Interviewer: The target is a DUF86 domain-containing protein from a Phycisphaerales bacterium: MPHKRDDIVILADMLAFAQEVVEFVDGKSWDEYESDTQLRRAVERSVELIGEAARRISREFENSHPDIPWNKIIVQRHRLAHEYDVLDDGIIWSVAIKYVPELITQITPIIDQHTKKSDSTH

The starting nanobody, numbered sequentially like the target, is: QVQLQESGGGLVQAGGSLRLSCAASGNISSISVMGWYRQAPGKEREFVAGITSNAPFYADSVKGRFTISRDNAKNTVYLQMNSLKPEDTAVYYCAAVGKKKPKFYWGQGTQVTVSS

Modelled complex:
């Protein structure tokens, strides 16, 4: 097997990008999002980065966390990277306000549990 | 540090309603998402509902029956549970996620029991 980055480090990258999305859309309505091209591009980029990081998670880790929708995350990155001319702003908005916050609730406990183990006295 | 204090659990007949409350205190400006999880006997803890400043979001099993809302003045999140079913029986935990530090905060849990 090729060497991979530590899965927890990759999860931390995913969390950071996910929290960017939440920050960008904080207090925004659909109408504000739809009319603000700069906001849409910022959200799209951070969503793409979540998926790019998710592609690097080991198969073993994915299999041990099946409640995280790995395939959906990676497919969304593929659309943003390769199918930009057919992007649906409504779908990206739904990702930003529903699925990204849900992902945060899924990955943060894993990172938090690992941090507590790392903080244990030797 | 964030403290979460739940209330509102109890026993209810199938088809009935309950409203859970979760009061947050401490460094609440550091929270990005608040929500609810539940754990039935012999099962793993599962997501129920969450809320940000933009919108609520729900697990498929509770969509249309449960409503999450927030009172920012009281730093309190509510879970209105309608059309309750026996399979909704669980300990319900309030949860919050920290913004910068990957910290997950749990409440103590409140029992919800739905009788047939």
């Amino acid at each position: 097997m090729p060497h991979k980055r530590d899965d927890i480090v990759i999860l931390a990258d995913m969390l950071a990008f996910a929290q960017e999305v939440v920050e960008f859309v904080d207090g925004k309505s659909w109408d504000e999002y739809e009319s603000d091209t700069q906001l849409r591009r910022a959200v799209e980029r951070s969503v793409e980065l979540i998926g790019e990081a998710a592609r690097r998670i080991s198969r073993e880790f994915e299999n041990s966390h099946p409640d995280i929708p790995w395939n959906k995350i990676i497919v969304q990155r593929h659309r943003l990277a390769h199918e930009y001319d057919v992007l649906d702003d409504g779908i990206i908005w739904s990702v930003a306000i529903k699925y990204v916050p849900e992902l945060i609730t899924q990955i943060t406990p894993i990172i938090d549990q690992h941090t507590k183990k790392s903080d244990s006295t030797h | 540090q964030v403290q979460l204090q739940e209330s509102g659990g109890g026993l209810v007949q199938a088809g009935g309603s309950l409203r859970l409350s979760c009061a947050a205190s401490g460094n609440i400006s550091s929270i990005s998402v608040m929500g609810w999880y539940r754990q039935a006997p012999g099962k793993e803890r599962e997501f129920v509902a969450g809320i940000t400043s933009n919108a609520p979001f729900y697990a498929d099993s509770v969509k249309g029956r449960f409503t999450i809302s927030r009172d920012n003045a009281k730093n309190t999140v509510y879970l209105q549970m309608n059309s309750l079913k026996p399979e909704d029986t669980a300990v319900y935990y309030c949860a919050a996620v920290g913004k910068k530090k990957p910290k997950f905060y749990w409440g103590q849990g409140t029992q919800v029991t739905v009788s047939s």

Designer: The structures and binding effects, however plausible, are computed rather than measured.

Interviewer: The first mutant combines F57Y and G98R. In the binder's CDR2, F57 rests on target P101, E102 and T105, while in CDR3 the G98 backbone hydrogen-bonds to target Q19. What happens?

Designer: It scores far below the starting design, which remains our template. No reliable placement emerges, so contacts cannot explain the drop.

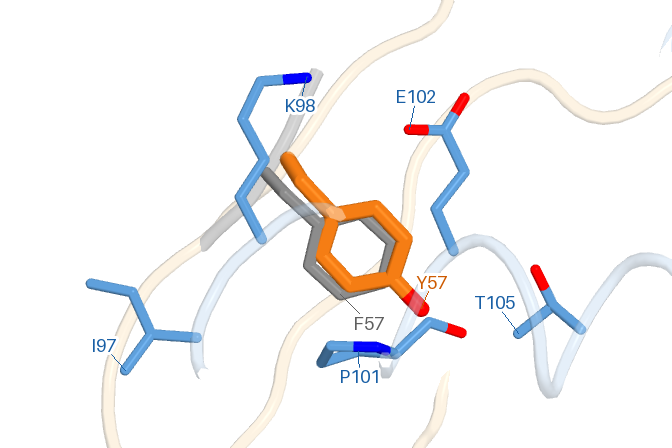
F57Y near target P101, E102 and T105, with the old side chain gray, the new one orange and target residues blue. In every panel, a dashed line is a polar contact in that particular model; the text follows the consensus of the predictions, so the two can differ.

Interviewer: What about P102V with F104I in CDR3? The proline touches target I111, and the phenylalanine lies against target T108 and P109.

Designer: The pair is predicted to improve binding and becomes the template. Valine reaches target L15 and D112 as well as I111, isoleucine keeps the ring's partners and adds D112, and binder S32 gains a hydrogen bond to target Q19. Compact branched side chains may fit these helices better, though neither replacement can take sole credit.

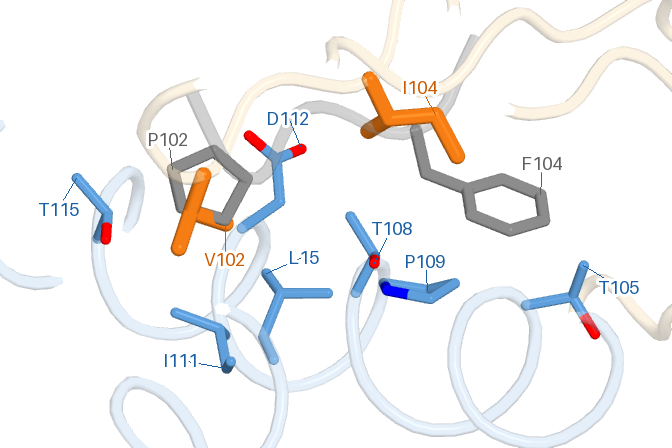
F104I and P102V beside target L15, T108, P109, I111 and D112.

Interviewer: Binder S53, in CDR2, hydrogen-bonds to target D26 and the G27 backbone. How does S53Y fare?

Designer: It is disfavored by the calculation. Tyrosine only grazes those residues and loses the hydrogen bonds, probably because its hydroxyl sits too far out to replace serine's.

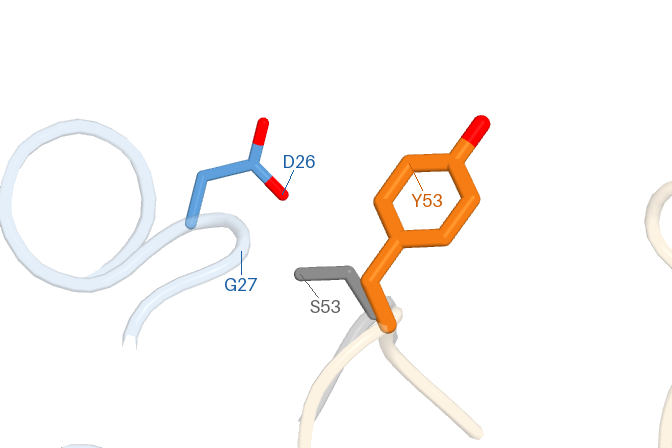
S53Y beside target D26 and G27.

Interviewer: Next come V33I in CDR1 and K103V in CDR3. The old valine contacts target I104, and the lysine just brushes target T108.

Designer: This mutant scores far above the template and replaces it. Isoleucine covers target P101, I104 and T105, while binder V103 stays peripheral. Binder S32 and G98 lose their bonds to target Q19, the K101 backbone gains one, and binder V97 leaves target I104. Fuller packing by isoleucine seems the likelier cause, but the replacements are not separated.

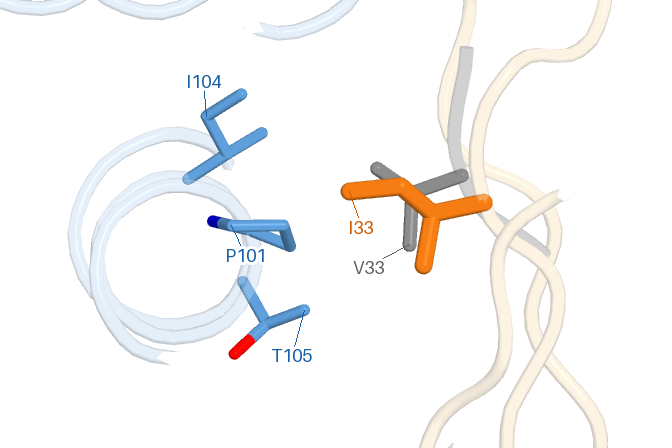
V33I beside target P101, I104 and T105.

Interviewer: And V102I with I104M? Binder V102 meets target L15, I111 and D112, and binder I104 now sits on target T108 and D112.

Designer: Together they are expected to reduce affinity. The new isoleucine loses target D112, although methionine adds target P109 and binder G98 regains its bond to Q19. The larger or more flexible side chains may fit less snugly.

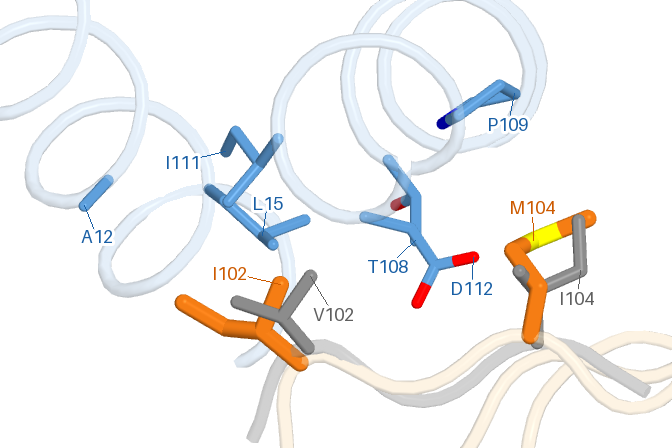
V102I and I104M near target L15, T108, P109, I111 and D112.

Interviewer: Take N54S with F57Y. In CDR2, N54 hydrogen-bonds to the backbone of target V25 and K28 and leans on target V25 and I97. F57 still covers target P101, E102 and T105.

Designer: The calculation strongly disfavors this mutant. Serine bonds to the backbone of target V25 and G27 but loses asparagine's packing, and tyrosine adds a bond to the target P101 backbone. Binder S53 loses its bond to G27, and the bond to target Q19 shifts from binder K101 to K99. Lost packing could contribute, but so could the tyrosine.

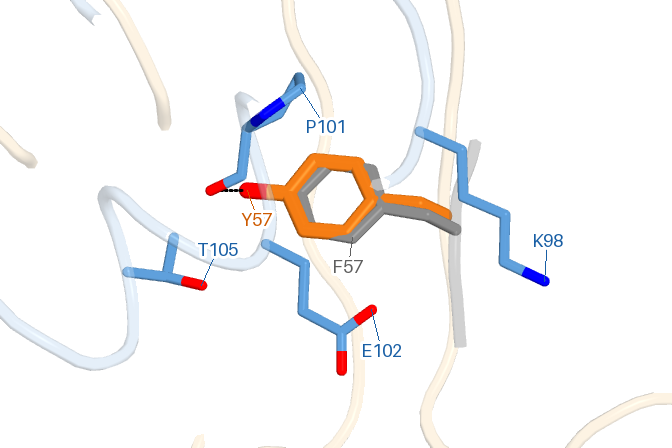
F57Y beside target K98, P101, E102 and T105.

Interviewer: What if S53K replaces the serine that bonds to target D26 and G27?

Designer: That is predicted to impair binding. Lysine lies against D26 and forms a salt bridge with it, but the G27 bond disappears and binder N54 stops packing against target V25. A flexible charge pair apparently cannot substitute for serine's short-range bonds.

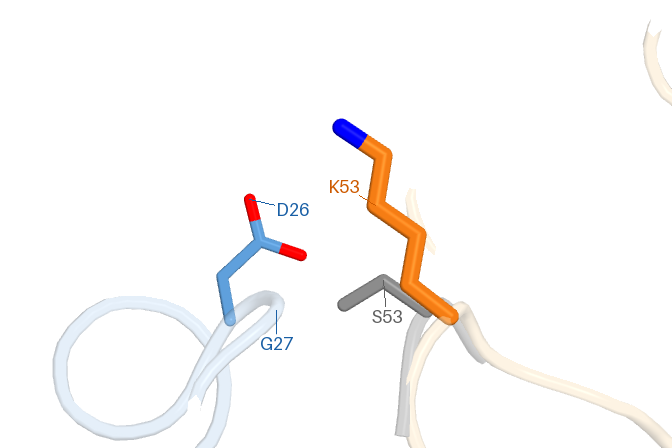
S53K beside target D26 and G27.

Interviewer: Binder V97, in CDR3, currently touches target T108. What does V97I do?

Designer: It is expected to enhance affinity and is carried into the template. Isoleucine settles against target I104 and T105 instead. Its extra carbon plausibly fills space on the patch that binder I33 also covers.

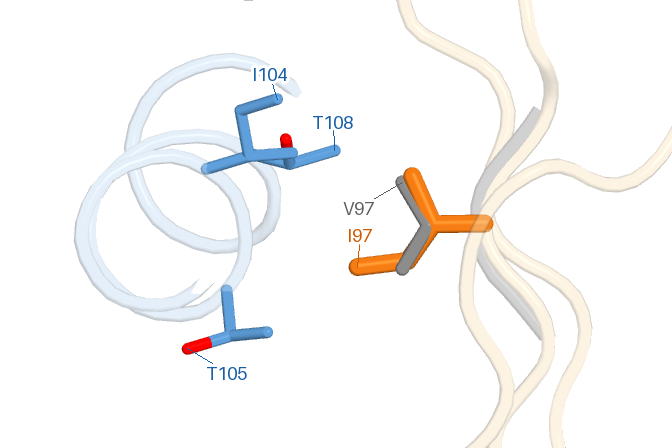
V97I beside target I104, T105 and T108.

Interviewer: Now consider N54Y with I97K. The asparagine holds target V25, K28 and I97, while the binder's own I97 meets target I104 and T105.

Designer: The mutant scores far below the template, and the nanobody docks differently. Tyrosine contacts target K72, I91 and Y99, and lysine forms salt bridges with target D85 and D88. The bulky ring, the charge on a packing surface, or both may disrupt the original site.

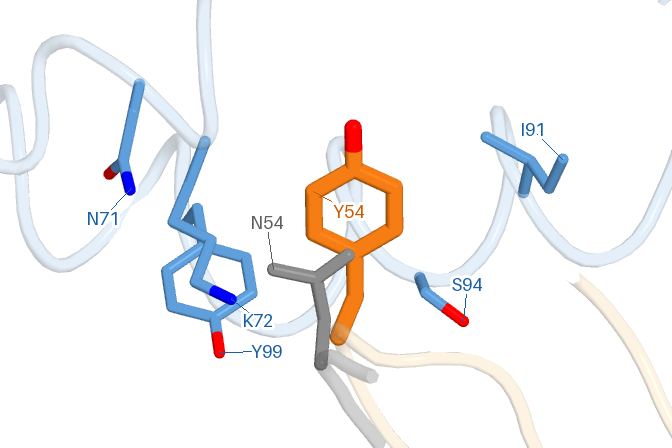
N54Y near target K72, I91 and Y99, with the old binder laid onto the new pose.

Interviewer: How about F57Y alone, changing the ring that lies over target P101, E102 and T105?

Designer: Binding is predicted to be impaired. Tyrosine keeps those contacts and bonds to the P101 backbone, and binder G98 bonds to target Q19, so the contacts don't explain it. Perhaps stripping water from the hydroxyl costs more than its bond returns.

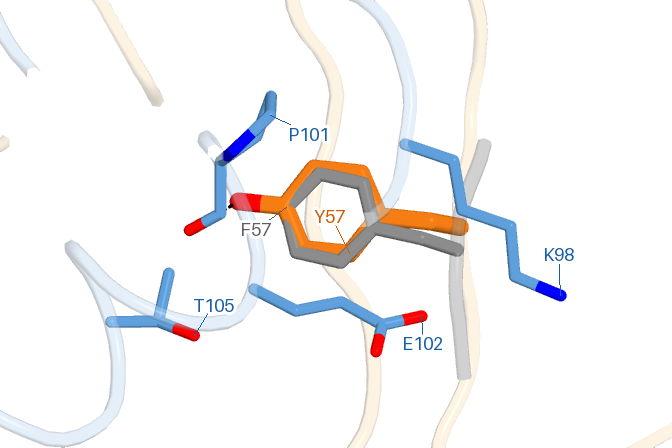
F57Y near target K98, P101, E102 and T105.

Interviewer: In CDR3, G98 hardly touches target Q19, while the K101 backbone bonds to it. What comes of G98N with K101R?

Designer: They are disfavored by the calculation. Both new residues bond to Q19 through their backbones, which needs no particular side chain, and binder V102 loses target D112. The loop may shift at the expense of its packing.

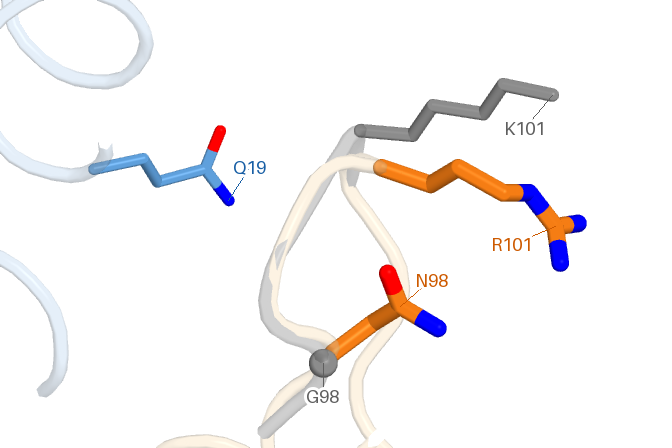
K101R and G98N beside target Q19.

Interviewer: And K100Y with V102P? Binder K100, also in CDR3, skims target Q19, and V102 contacts target L15, I111 and D112.

Designer: Reduced affinity is expected. Tyrosine only brushes target Q19 and E23, and proline keeps just I111. Binder I104 loses target T108, though G98 bonds to Q19 again. Thinner packing with the restored proline is a reasonable explanation.

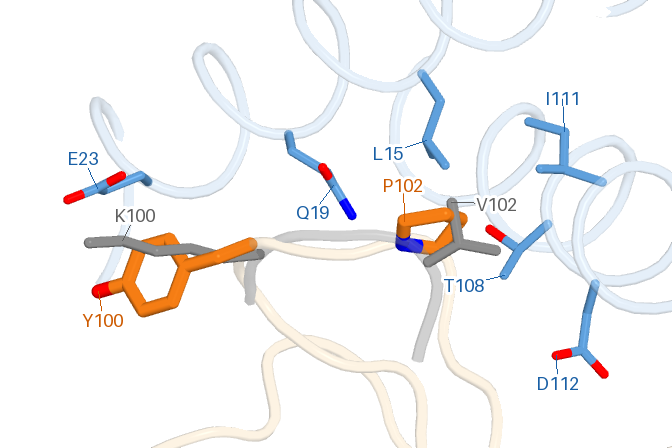
V102P and K100Y near target L15, Q19, E23, I111 and D112.

Interviewer: Suppose G98S accompanies V102F, changing the glycine near target Q19 and that same valine on target L15, I111 and D112.

Designer: It scores below the template. The serine backbone and binder S32 bond to Q19, while binder K101 lets go. Phenylalanine meets target L15 and A16 but leaves I111 and D112, suggesting that it is too large for valine's niche.

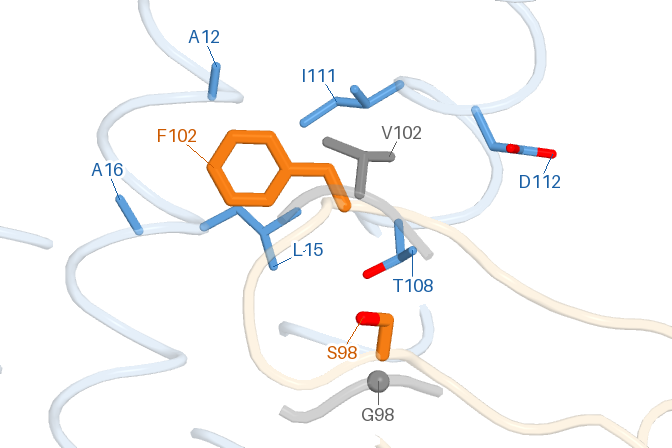
V102F and G98S near target L15, A16, I111 and D112.

Interviewer: What about K100L with I104R? The lysine scarcely reaches target Q19, and the isoleucine rests on target T108 and D112.

Designer: They are predicted to impair binding severely. Leucine contacts target E23, and arginine keeps isoleucine's partners and adds a salt bridge to D112. Binder G98 bonds to Q19, but V102 loses D112. The contacts hardly explain so large a drop, though confining a long, charged side chain may be costly.

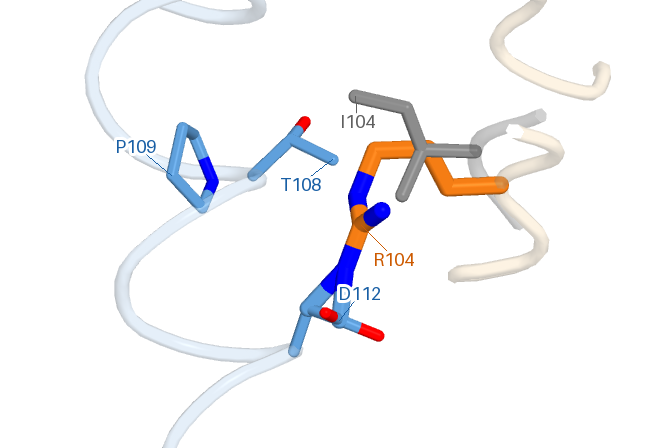
I104R beside target T108, P109 and D112.

Interviewer: N54V removes the amide that bonds to the backbone of target V25 and K28, from a residue also touching target I97. What follows?

Designer: It scores about level with the template, which stays unchanged. Valine gives up the hydrogen bonds but nestles against target V25, D26, W93 and I97. Binder F47, A55 and F57 gain contacts with target E102, I97 and K98, respectively. Broader packing seems to offset the lost bonds.

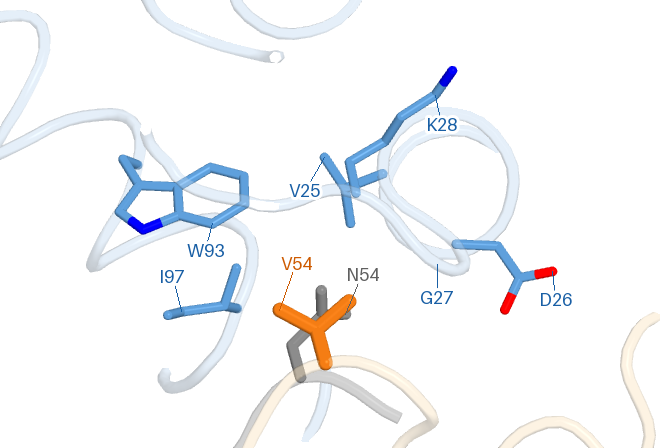
N54V among target V25, D26, K28, W93 and I97.

Interviewer: And Y58F in CDR2 with V103D in CDR3? The old residues only graze target E102 and T108, respectively.

Designer: Affinity is expected to stay about the same, and neither is kept. Both contacts remain marginal, although binder I104 picks up target P109. These positions probably lie too near the edge to matter much.

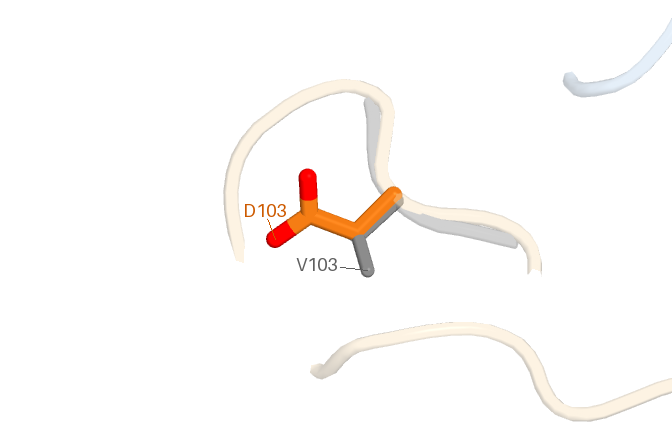
V103D, with no target residue close enough to be drawn.

Interviewer: Which design comes out best overall?

Designer: The template carrying V33I, V97I, P102V, K103V and F104I. It scores far above the start, with a confidently predicted interface: QVQLQESGGGLVQAGGSLRLSCAASGNISSISIMGWYRQAPGKEREFVAGITSNAPFYADSVKGRFTISRDNAKNTVYLQMNSLKPEDTAVYYCAAIGKKKVVIYWGQGTQVTVSS

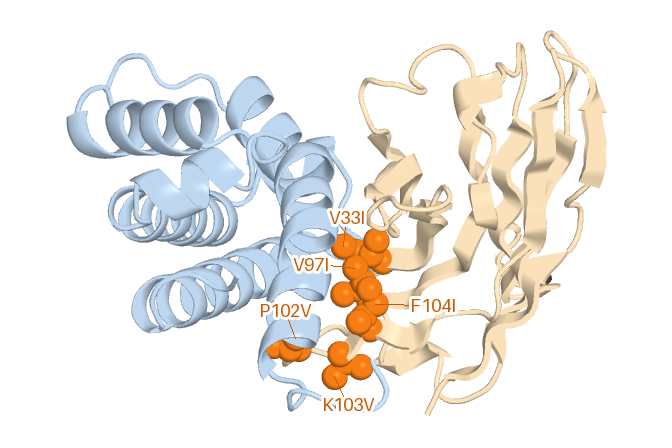
The final complex, with the target pale blue, the binder pale orange and side chains that differ from the start as orange spheres.

Interviewer: So what does this target want from a binder?

Designer: The predictions favor branched, nonpolar side chains of the right size against its helices. Binder I33 and I97 share target I104 and T105, binder V102 meets target L15, I111 and D112, and binder I104 covers target T108 and D112. Phenylalanine is preferred to tyrosine at binder position 57.

Around that packing, binder Y37 bonds to the target T105 backbone, the CDR3 backbone bonds to target Q19, and the small S53 suits the target's D26 and G27 loop. Binder position 54 accepts either asparagine's hydrogen bonds or valine's packing, while 58 and 103 appear tolerant.

The predictions disfavor long side chains at binder position 53. From paired replacements only, they also caution against positive charge at 97 or 104, and against proline or anything larger than valine at 102. An added hydrogen bond or salt bridge is no assurance of better predicted binding here.